# Tuning an antibody against a DUF86 protein

The target is a DUF86 domain-containing protein from unclassified Betaproteobacteria. Its binding site spans helices and a loop, mixing hydrophobic side chains with many acidic ones.

Target sequence: MPRRPEELLGDVLAAVAAIRAYTREGKRAFLHNPMARDAVIARILQIGEAVKAAQAGGLELERLAPEVPWPQIAGMRDVLSHQYWRTDPEIVWAVVEKDLKPLAAAIRRIRRRRQPT

Starting antibody Fv: VH: DVQLQESGPSLVKPSQTLSLTCSVTGDSISSGYGSWIRKFPGNRLEYMGYVFLKALAFYNPSLKSRISITRDTSKNQYYLDLNSVTTEDTATYYCANHNLAYWGQGTLVTVSA VL: DIVLTQSPATLSVTPGNSVSLSCRASQSIIKKLHWYQQKSHESPRLLIKYASESLSGIPSRFRGRGRGTRFRLSINSVETEDFGMYFCQQSLSAFFTFGGGTKLEIK

Here is the predicted structure of the unmutated complex.
Amino acid sequence: MPRRPEELLGDVLAAVAAIRAYTREGKRAFLHNPMARDAVIARILQIGEAVKAAQAGGLELERLAPEVPWPQIAGMRDVLSHQYWRTDPEIVWAVVEKDLKPLAAAIRRIRRRRQPT
Amino acid sequence: DVQLQESGPSLVKPSQTLSLTCSVTGDSISSGYGSWIRKFPGNRLEYMGYVFLKALAFYNPSLKSRISITRDTSKNQYYLDLNSVTTEDTATYYCANHNLAYWGQGTLVTVSA
Amino acid sequence: DIVLTQSPATLSVTPGNSVSLSCRASQSIIKKLHWYQQKSHESPRLLIKYASESLSGIPSRFRGRGRGTRFRLSINSVETEDFGMYFCQQSLSAFFTFGGGTKLEIK
Repeated sequence: MPRRPEELLGDVLAAVAAIRAYTREGKRAFLHNPMARDAVIARILQIGEAVKAAQAGGLELERLAPEVPWPQIAGMRDVLSHQYWRTDPEIVWAVVEKDLKPLAAAIRRIRRRRQPT
Repeated sequence: DVQLQESGPSLVKPSQTLSLTCSVTGDSISSGYGSWIRKFPGNRLEYMGYVFLKALAFYNPSLKSRISITRDTSKNQYYLDLNSVTTEDTATYYCANHNLAYWGQGTLVTVSA
Repeated sequence: DIVLTQSPATLSVTPGNSVSLSCRASQSIIKKLHWYQQKSHESPRLLIKYASESLSGIPSRFRGRGRGTRFRLSINSVETEDFGMYFCQQSLSAFFTFGGGTKLEIK
């Protein structure tokens, strides 16, 4: 049974929270920890899969948050594959530092609009 | 109003690097600007790539090791570098936002010896 | 790659008549198909997003339809300002592709 769009949006937020936990000790610790790097990459890929599944389930993310590049996020596996063996840990850290907070904010905004209390 | 403007050389020699700038006014590039598209003679359009948020970029696989897209949010500009050009890279180059709703005017770049 | 095939390559029409332009995708793209108009010496202009959603300011004579692999752009009662190139573009894949275009010209 496919997961509901609301559950998939929650999966994105959970993945962001996990990444924050894995990177709590800061940039220097992250750059010297290959396990943390691999865990962060896995969660970024999970975000892509959840977005892809939510769109397949009919959630019109492009209408709800048109400023977000949803096709690129949904295709994160392909994006990282094209850069994977050349990916600098600094680039992974920059995603963590700069890109996850705006994404999480957009997801929370979408969830509020779909299920007002 | 949001406006995008391409700038850079109109003539580049083969084997050199083509470097273009997109200047955005009326909005921050953090709001989803960073695409490059080119139109070849004969009206074929090719999506070149997009700088994602602040750190990651998407590149068309056909261009992969030759292309770099970067940005400077303090100048509200983003950039295209295309290495090792040939005459087949002669095209009109456009910058645009992520969903291709807003386009610059385009700049013709000719690659000729 | 998702290949978009546009037909016909050239469409000659007398102003006042109606036309339909075709775009076919090599695989299902659901409704993630967009239509652009490009007149000489201008940038592409987005007309229709998500197969059928017109942008603000687009004349109502432009209508899109389709889902899956088959899409059409209709122009009812073509006006002289409508002549130019028309492209379809898919956004299912992060690596966007465009159709080869249809040239709409005066008969």

Every structure and binding effect described here is computed, and none is measured. Numbering runs sequentially along each chain. Binder residues carry HC or LC for heavy or light chain, and unlabelled residues are the target's.

Initially, the HC CDR-H2 loop lies across Pro69, Gln72, Ile73, Met76, Val79, Val95 and Asp99, while the LC reaches Glu62, Pro71 and Gln72. Each trial modifies the incumbent, the best design so far, and is compared with it.

## Trial 1: HC L53I + K54R + F58H

Within CDR-H2, HC L53I + K54R + F58H is predicted to disfavor binding. In the incumbent, HC Leu53 rests against Asp99, the HC Lys54 backbone hydrogen-bonds to that aspartate, and HC Phe58 covers Gln72 and Val79. Polar histidine may suit the valine poorly, but the variant has no reliable pose to check.

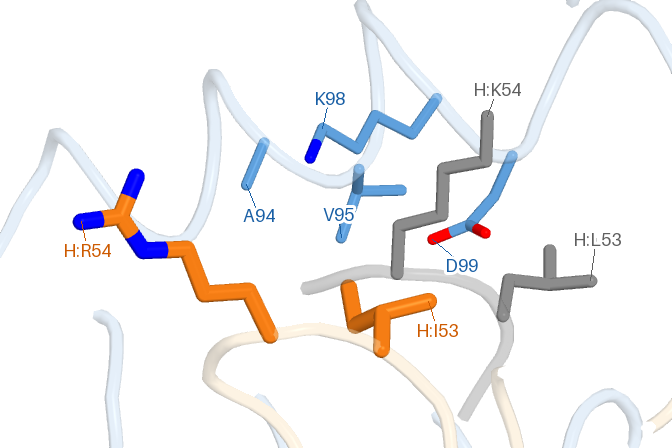
HC L53I + K54R near Ala94, Val95, Lys98 and Asp99, with old side chains gray, new ones orange and target residues blue. The close-ups each come from a single predicted structure, whose polar contacts are dashed; a bond that most other predictions lack is treated as absent in the text.

## Trial 2: HC L53Y + LC S93N + A94I

Basically, HC L53Y + LC S93N + A94I pushes predicted binding downward. All three side chains grow: HC Leu53 beside Asp99, LC Ser93 at the edge of Pro71, and LC Ala94 against Gln72. The variant's placement is uncertain, so no single change can be blamed.

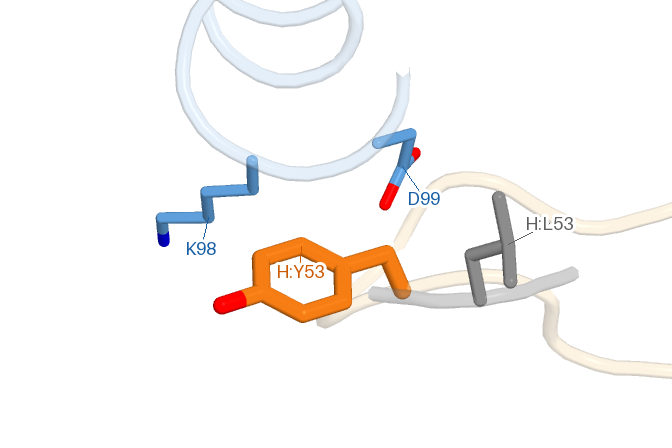
HC L53Y near Lys98 and Asp99, overlaid on the incumbent's pose.

## Trial 3: HC L53I + A55P + A57S

With HC L53I + A55P + A57S applied, computed binding is reduced. HC Ala55 only grazes Ile91, Ala94 and Asp99, as HC Ala57 does Val79. Proline and the branched isoleucine could restrict the loop's backbone, though no dependable pose emerges to show it.

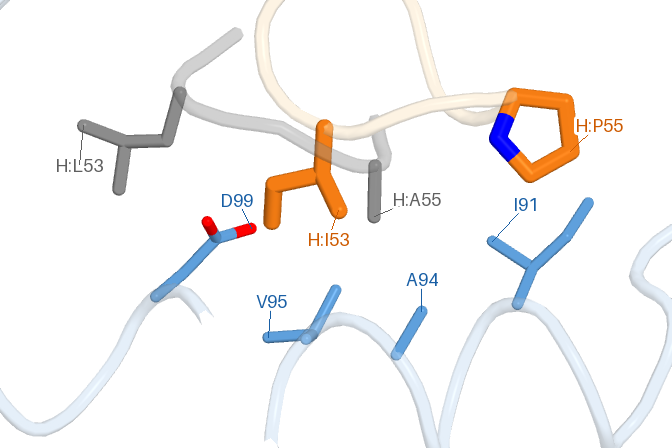
HC L53I + A55P near Ile91, Ala94, Val95 and Asp99, overlaid on the incumbent's pose.

## Trial 4: HC N99K

Predicted binding under HC N99K is preserved. In CDR-H3, the asparagine hardly reaches Pro66, whereas the longer lysine lies against it. New backbone hydrogen bonds also link HC Leu56 to Asp99 and LC Ala94 to Gln72. These extra contacts bring no clear gain, and the incumbent stays.

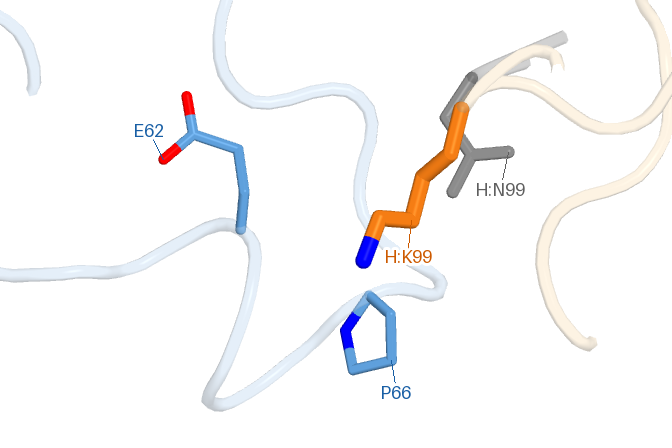
HC N99K beside Glu62 and Pro66.

## Trial 5: HC A55Y + N99P + LC Y50E

HC A55Y + N99P + LC Y50E disfavors binding in the prediction. It adds bulk near Ile91, stiffens CDR-H3 and replaces the LC Tyr50 ring on Glu62 with another acid. Charge repulsion is plausible, but the new contacts cannot be modelled reliably.

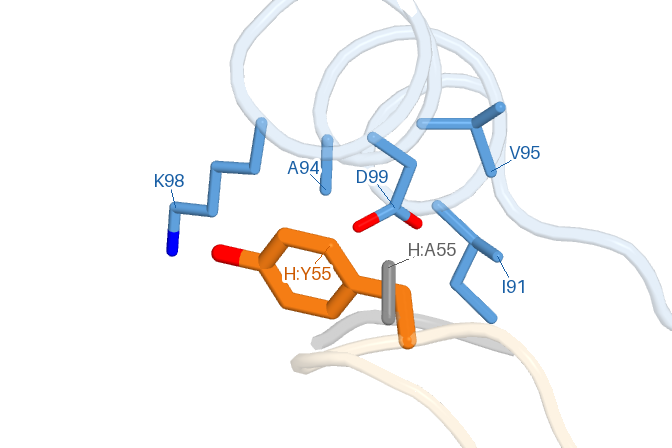
HC A55Y near Ile91, Ala94, Val95, Lys98 and Asp99, overlaid on the incumbent's pose.

## Trial 6: HC L53K + K54Y + H98F

HC L53K + K54Y + H98F pushes computed binding downward. Besides altering both residues at Asp99, it removes HC His98, which hydrogen-bonds to the Pro66 backbone and leans on Glu67 and Pro69. Whether the new lysine could reach Asp99 is unknown, because the pose is unresolved.

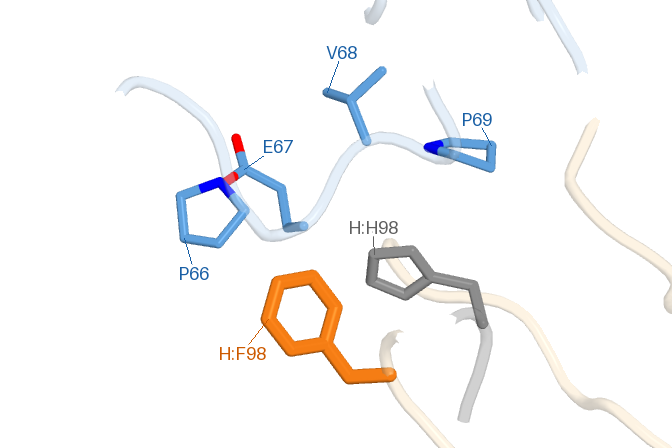
HC H98F beside Pro66 through Pro69, overlaid on the incumbent's pose.

## Trial 7: LC E53D

With LC E53D applied, binding is expected to be maintained. The CDR-L2 glutamate sits near the like-charged Glu60, while the shorter aspartate forms a salt bridge with Arg63. Water may compete with this pairing, which would explain why the better charge match earns nothing. The incumbent remains.

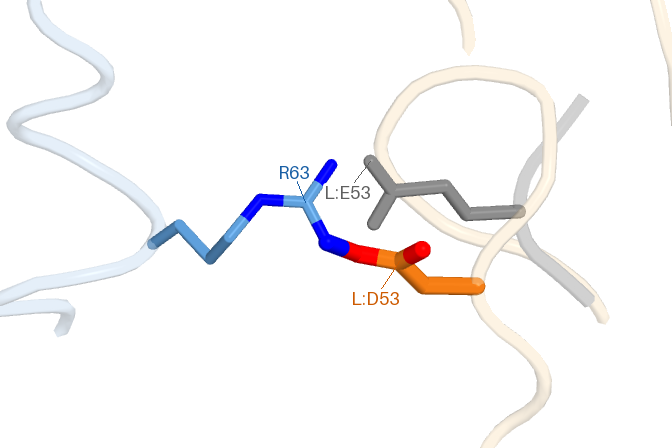
LC E53D beside Arg63.

## Trial 8: HC H98F

Modelled binding under HC H98F alone is impaired, with no trustworthy pose. Phenylalanine is larger than histidine and cannot make its side-chain hydrogen bond, so either bulk or lost polarity could be responsible. This change may also have contributed in trial 6.

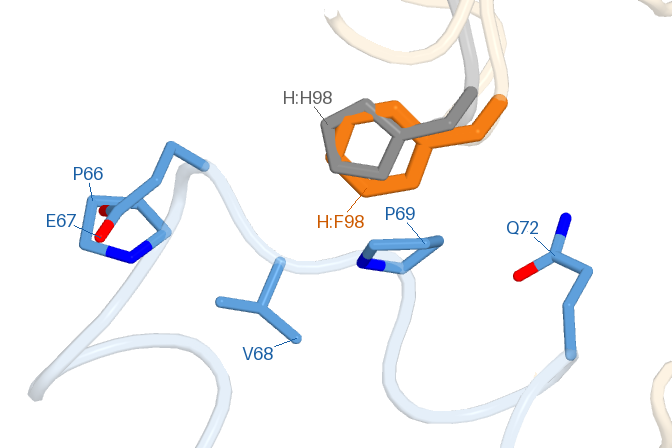
HC H98F beside Pro66 through Pro69 and Gln72.

## Trial 9: LC Y50T + S93T + F95L

LC Y50T + S93T + F95L is computed to disfavor binding. LC Ser93 merely brushes Pro71 and LC Phe95 has no stable contact, leaving loss of the ring against Glu62 as the likeliest cause. Without a convincing pose, that remains a guess.

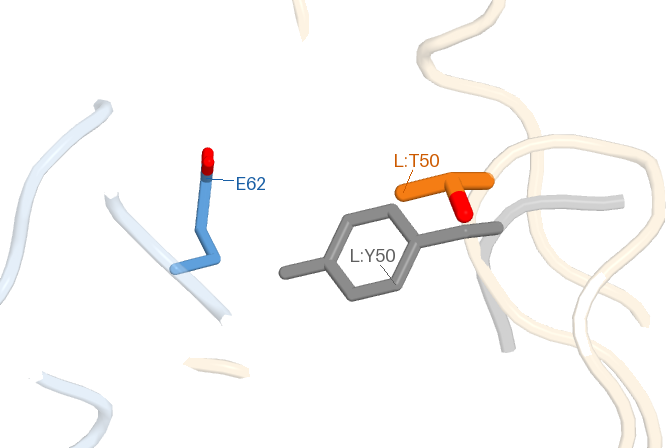
LC Y50T beside Glu62.

## Trial 10: HC L53Y + K54G + LC S93N

HC L53Y + K54G + LC S93N pushes predicted binding upward and becomes the incumbent. Where leucine met only Asp99, HC Tyr53 spreads over Lys98, Asp99 and Pro102, adding a backbone hydrogen bond to Asp99. HC Gly54 keeps its position's backbone bond, and LC Asn93 remains peripheral. HC Tyr47 gains a hydrogen bond to Gln72 as HC Phe58 leaves it.

Trial 2 shared two of these changes, so the difference lies in adding HC K54G, omitting LC A94I, or both. Glycine may let the loop accommodate the tyrosine.

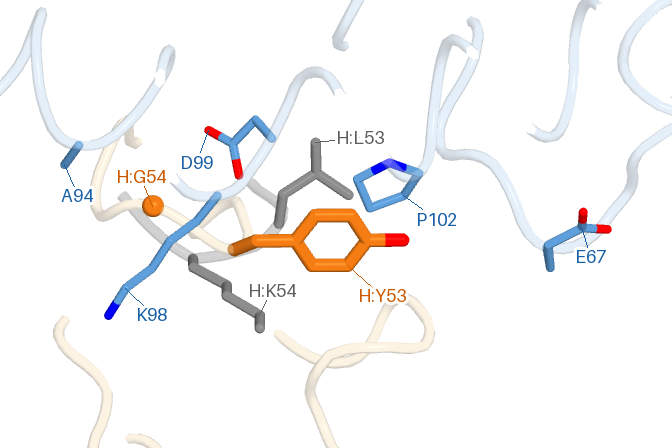
HC L53Y + K54G with Glu67, Ala94, Lys98, Asp99 and Pro102.

## Trial 11: HC G32A + F52G + G54R

With HC G32A + F52G + G54R applied, predicted binding is sharply reduced and the pose becomes uncertain. Removing the HC Phe52 ring from Gln72 and Ile73 probably leaves a hole. Replacing the glycines near Glu67 and Asp99 may also crowd the loops.

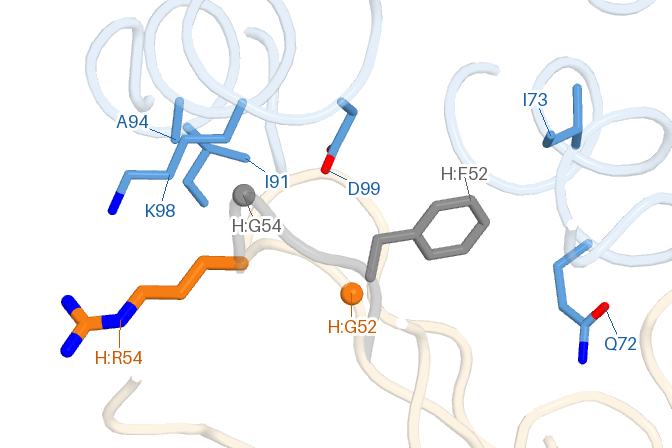
HC G54R + F52G near Gln72, Ile73, Ile91, Ala94, Lys98 and Asp99, overlaid on the incumbent's pose.

## Trial 12: HC H98A

Computed binding under HC H98A is greatly improved, making this the incumbent. Histidine was hydrogen-bonded to the Pro66 and Val68 backbones and pressed against Glu67 and Pro69, while alanine only skims Pro66 and Glu67. The antibody shifts: HC Phe52 trades Gln72 and Ile73 for Val68, and HC Ala55 settles onto Ala94 and Val95.

Together with trial 8, this suggests that room matters more here than hydrogen bonding. A ring may prevent the antibody from seating well.

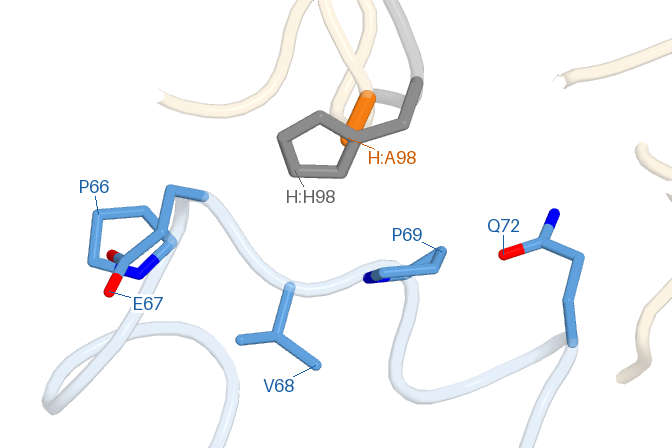
HC H98A beside Pro66 through Pro69 and Gln72.

## Trial 13: HC S30T + A55G + LC A94I

HC S30T + A55G + LC A94I is predicted to disfavor binding. LC Ile94 extends from Gln72 to Gly75, Asp78 and Val79, but loses alanine's backbone hydrogen bond to Gln72. HC Gly55 gives up the packing on Ala94 and Val95 and the bond to Asp99, and HC Thr30 makes no lasting contact. The pose moves, breaking the HC Tyr47 bond to Gln72. These losses may outweigh the wider packing.

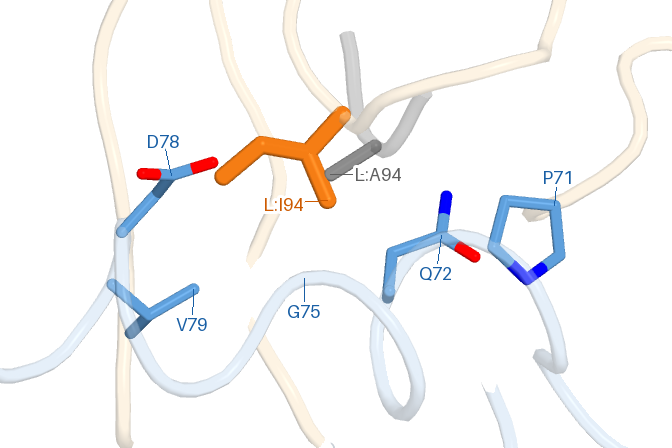
LC A94I with Pro71, Gln72, Gly75, Asp78 and Val79.

## Trial 14: HC A55G + LC K32S + A94I

HC A55G + LC K32S + A94I pushes modelled binding upward and is carried forward. LC Ser32 gives up lysine's salt bridge with Glu62, HC Gly55 again keeps only glancing contacts, and LC Ile94 meets Gln72 and Asp78. In the shifted pose, HC Gly32 forms a backbone-to-backbone hydrogen bond with Glu67, and HC Tyr50 and HC Phe52 return to Gln72.

Compared with trial 13, this adds LC K32S and omits HC S30T, and either could explain the reversal. Releasing the salt bridge may permit a better fit.

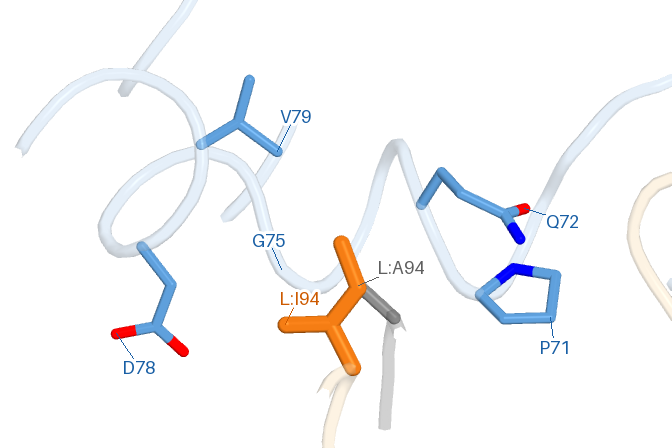
LC A94I with Pro71, Gln72, Gly75, Asp78 and Val79.

## Trial 15: HC N99K + LC I30N + F95N

With HC N99K + LC I30N + F95N applied, binding is expected to be much reduced. HC Asn99 now hydrogen-bonds to Glu62, and lysine replaces this with a salt bridge while also bonding to the Val68 backbone. However, LC Asn95 loses phenylalanine's packing on Asp78, and the HC Gly32 and HC Tyr47 hydrogen bonds disappear. Neither residue at LC 30 holds a contact. The salt bridge apparently cannot offset the losses.

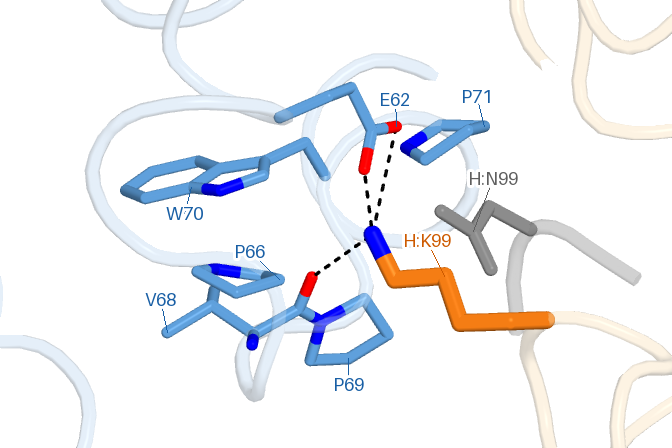
HC N99K with Glu62, Pro66 and Val68 through Pro71.

## Trial 16: HC S30T + N99K + LC L55E

Predicted binding under HC S30T + N99K + LC L55E is severely impaired. HC Lys99 leaves Glu62 for Pro66 and the Val68 backbone, while HC Thr30 and LC Glu55 have no stable partners. The HC Gly32 bond to Glu67 breaks, and HC Tyr50 and HC Phe52 come off Pro69.

The lysine was tolerated in trial 4 but may be too long for this later pose. Accompanying changes in both recent trials leave that unproven.

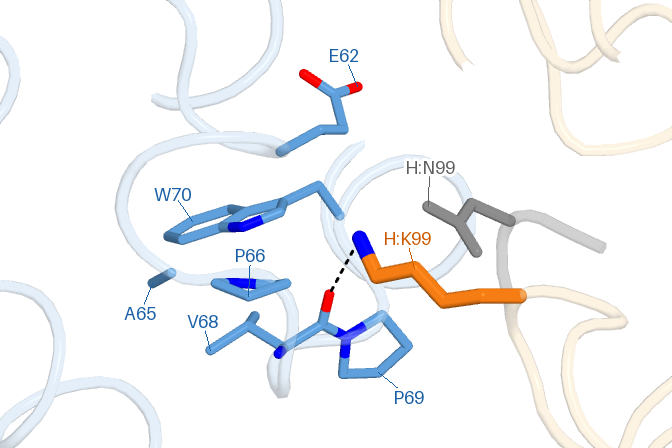
HC N99K with Glu62, Ala65, Pro66 and Val68 through Trp70.

## What this target wants

The best design comes from trial 14 and combines HC L53Y + K54G + A55G + H98A with LC K32S + S93N + A94I. It is predicted to bind far better than the start, with a confidently modelled interface.

Final sequence: VH: DVQLQESGPSLVKPSQTLSLTCSVTGDSISSGYGSWIRKFPGNRLEYMGYVFYGGLAFYNPSLKSRISITRDTSKNQYYLDLNSVTTEDTATYYCANANLAYWGQGTLVTVSA VL: DIVLTQSPATLSVTPGNSVSLSCRASQSIIKSLHWYQQKSHESPRLLIKYASESLSGIPSRFRGRGRGTRFRLSINSVETEDFGMYFCQQSLNIFFTFGGGTKLEIK

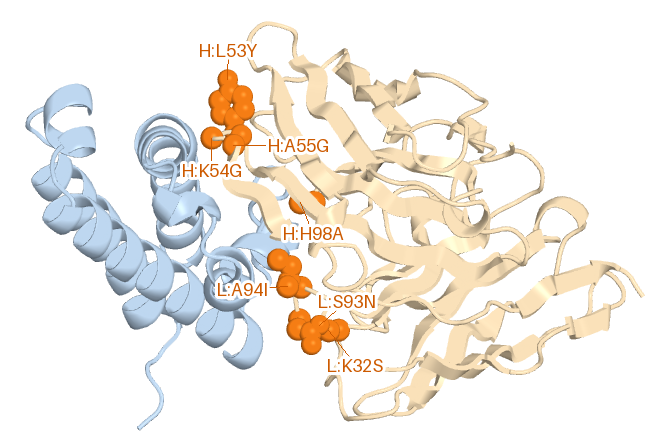
The final complex, with the target pale blue, the binder pale orange and changed side chains as orange spheres.

The predictions favor an aromatic and hydrophobic CDR-H2: HC Tyr50 and HC Phe52 over Pro69 and Gln72, the latter also reaching Ile73 and Met76, with HC Leu56 and HC Phe58 on Val79. At its tip, HC Tyr53 followed by glycines covers Lys98 and holds Asp99 through the backbone. The clearest single preference is a small residue at HC 98, beside Pro69.

Around Glu62, the favored design uses the neutral hydrogen-bonding groups of HC Asn99 and LC Tyr50, with a short serine at LC 32. LC Ile94, LC Phe95 and LC Phe96 supply packing across Gln72, Asp78 and Pro71, though the isoleucine succeeds in only one of the combinations tried.

Avoid a ring at HC 98, and be wary of removing the aromatics at HC 52, LC 50 or LC 95, or of losing the HC Gly32 backbone bond to Glu67. Despite the site's many acids, the predictions appear to reward close fit more than added salt bridges.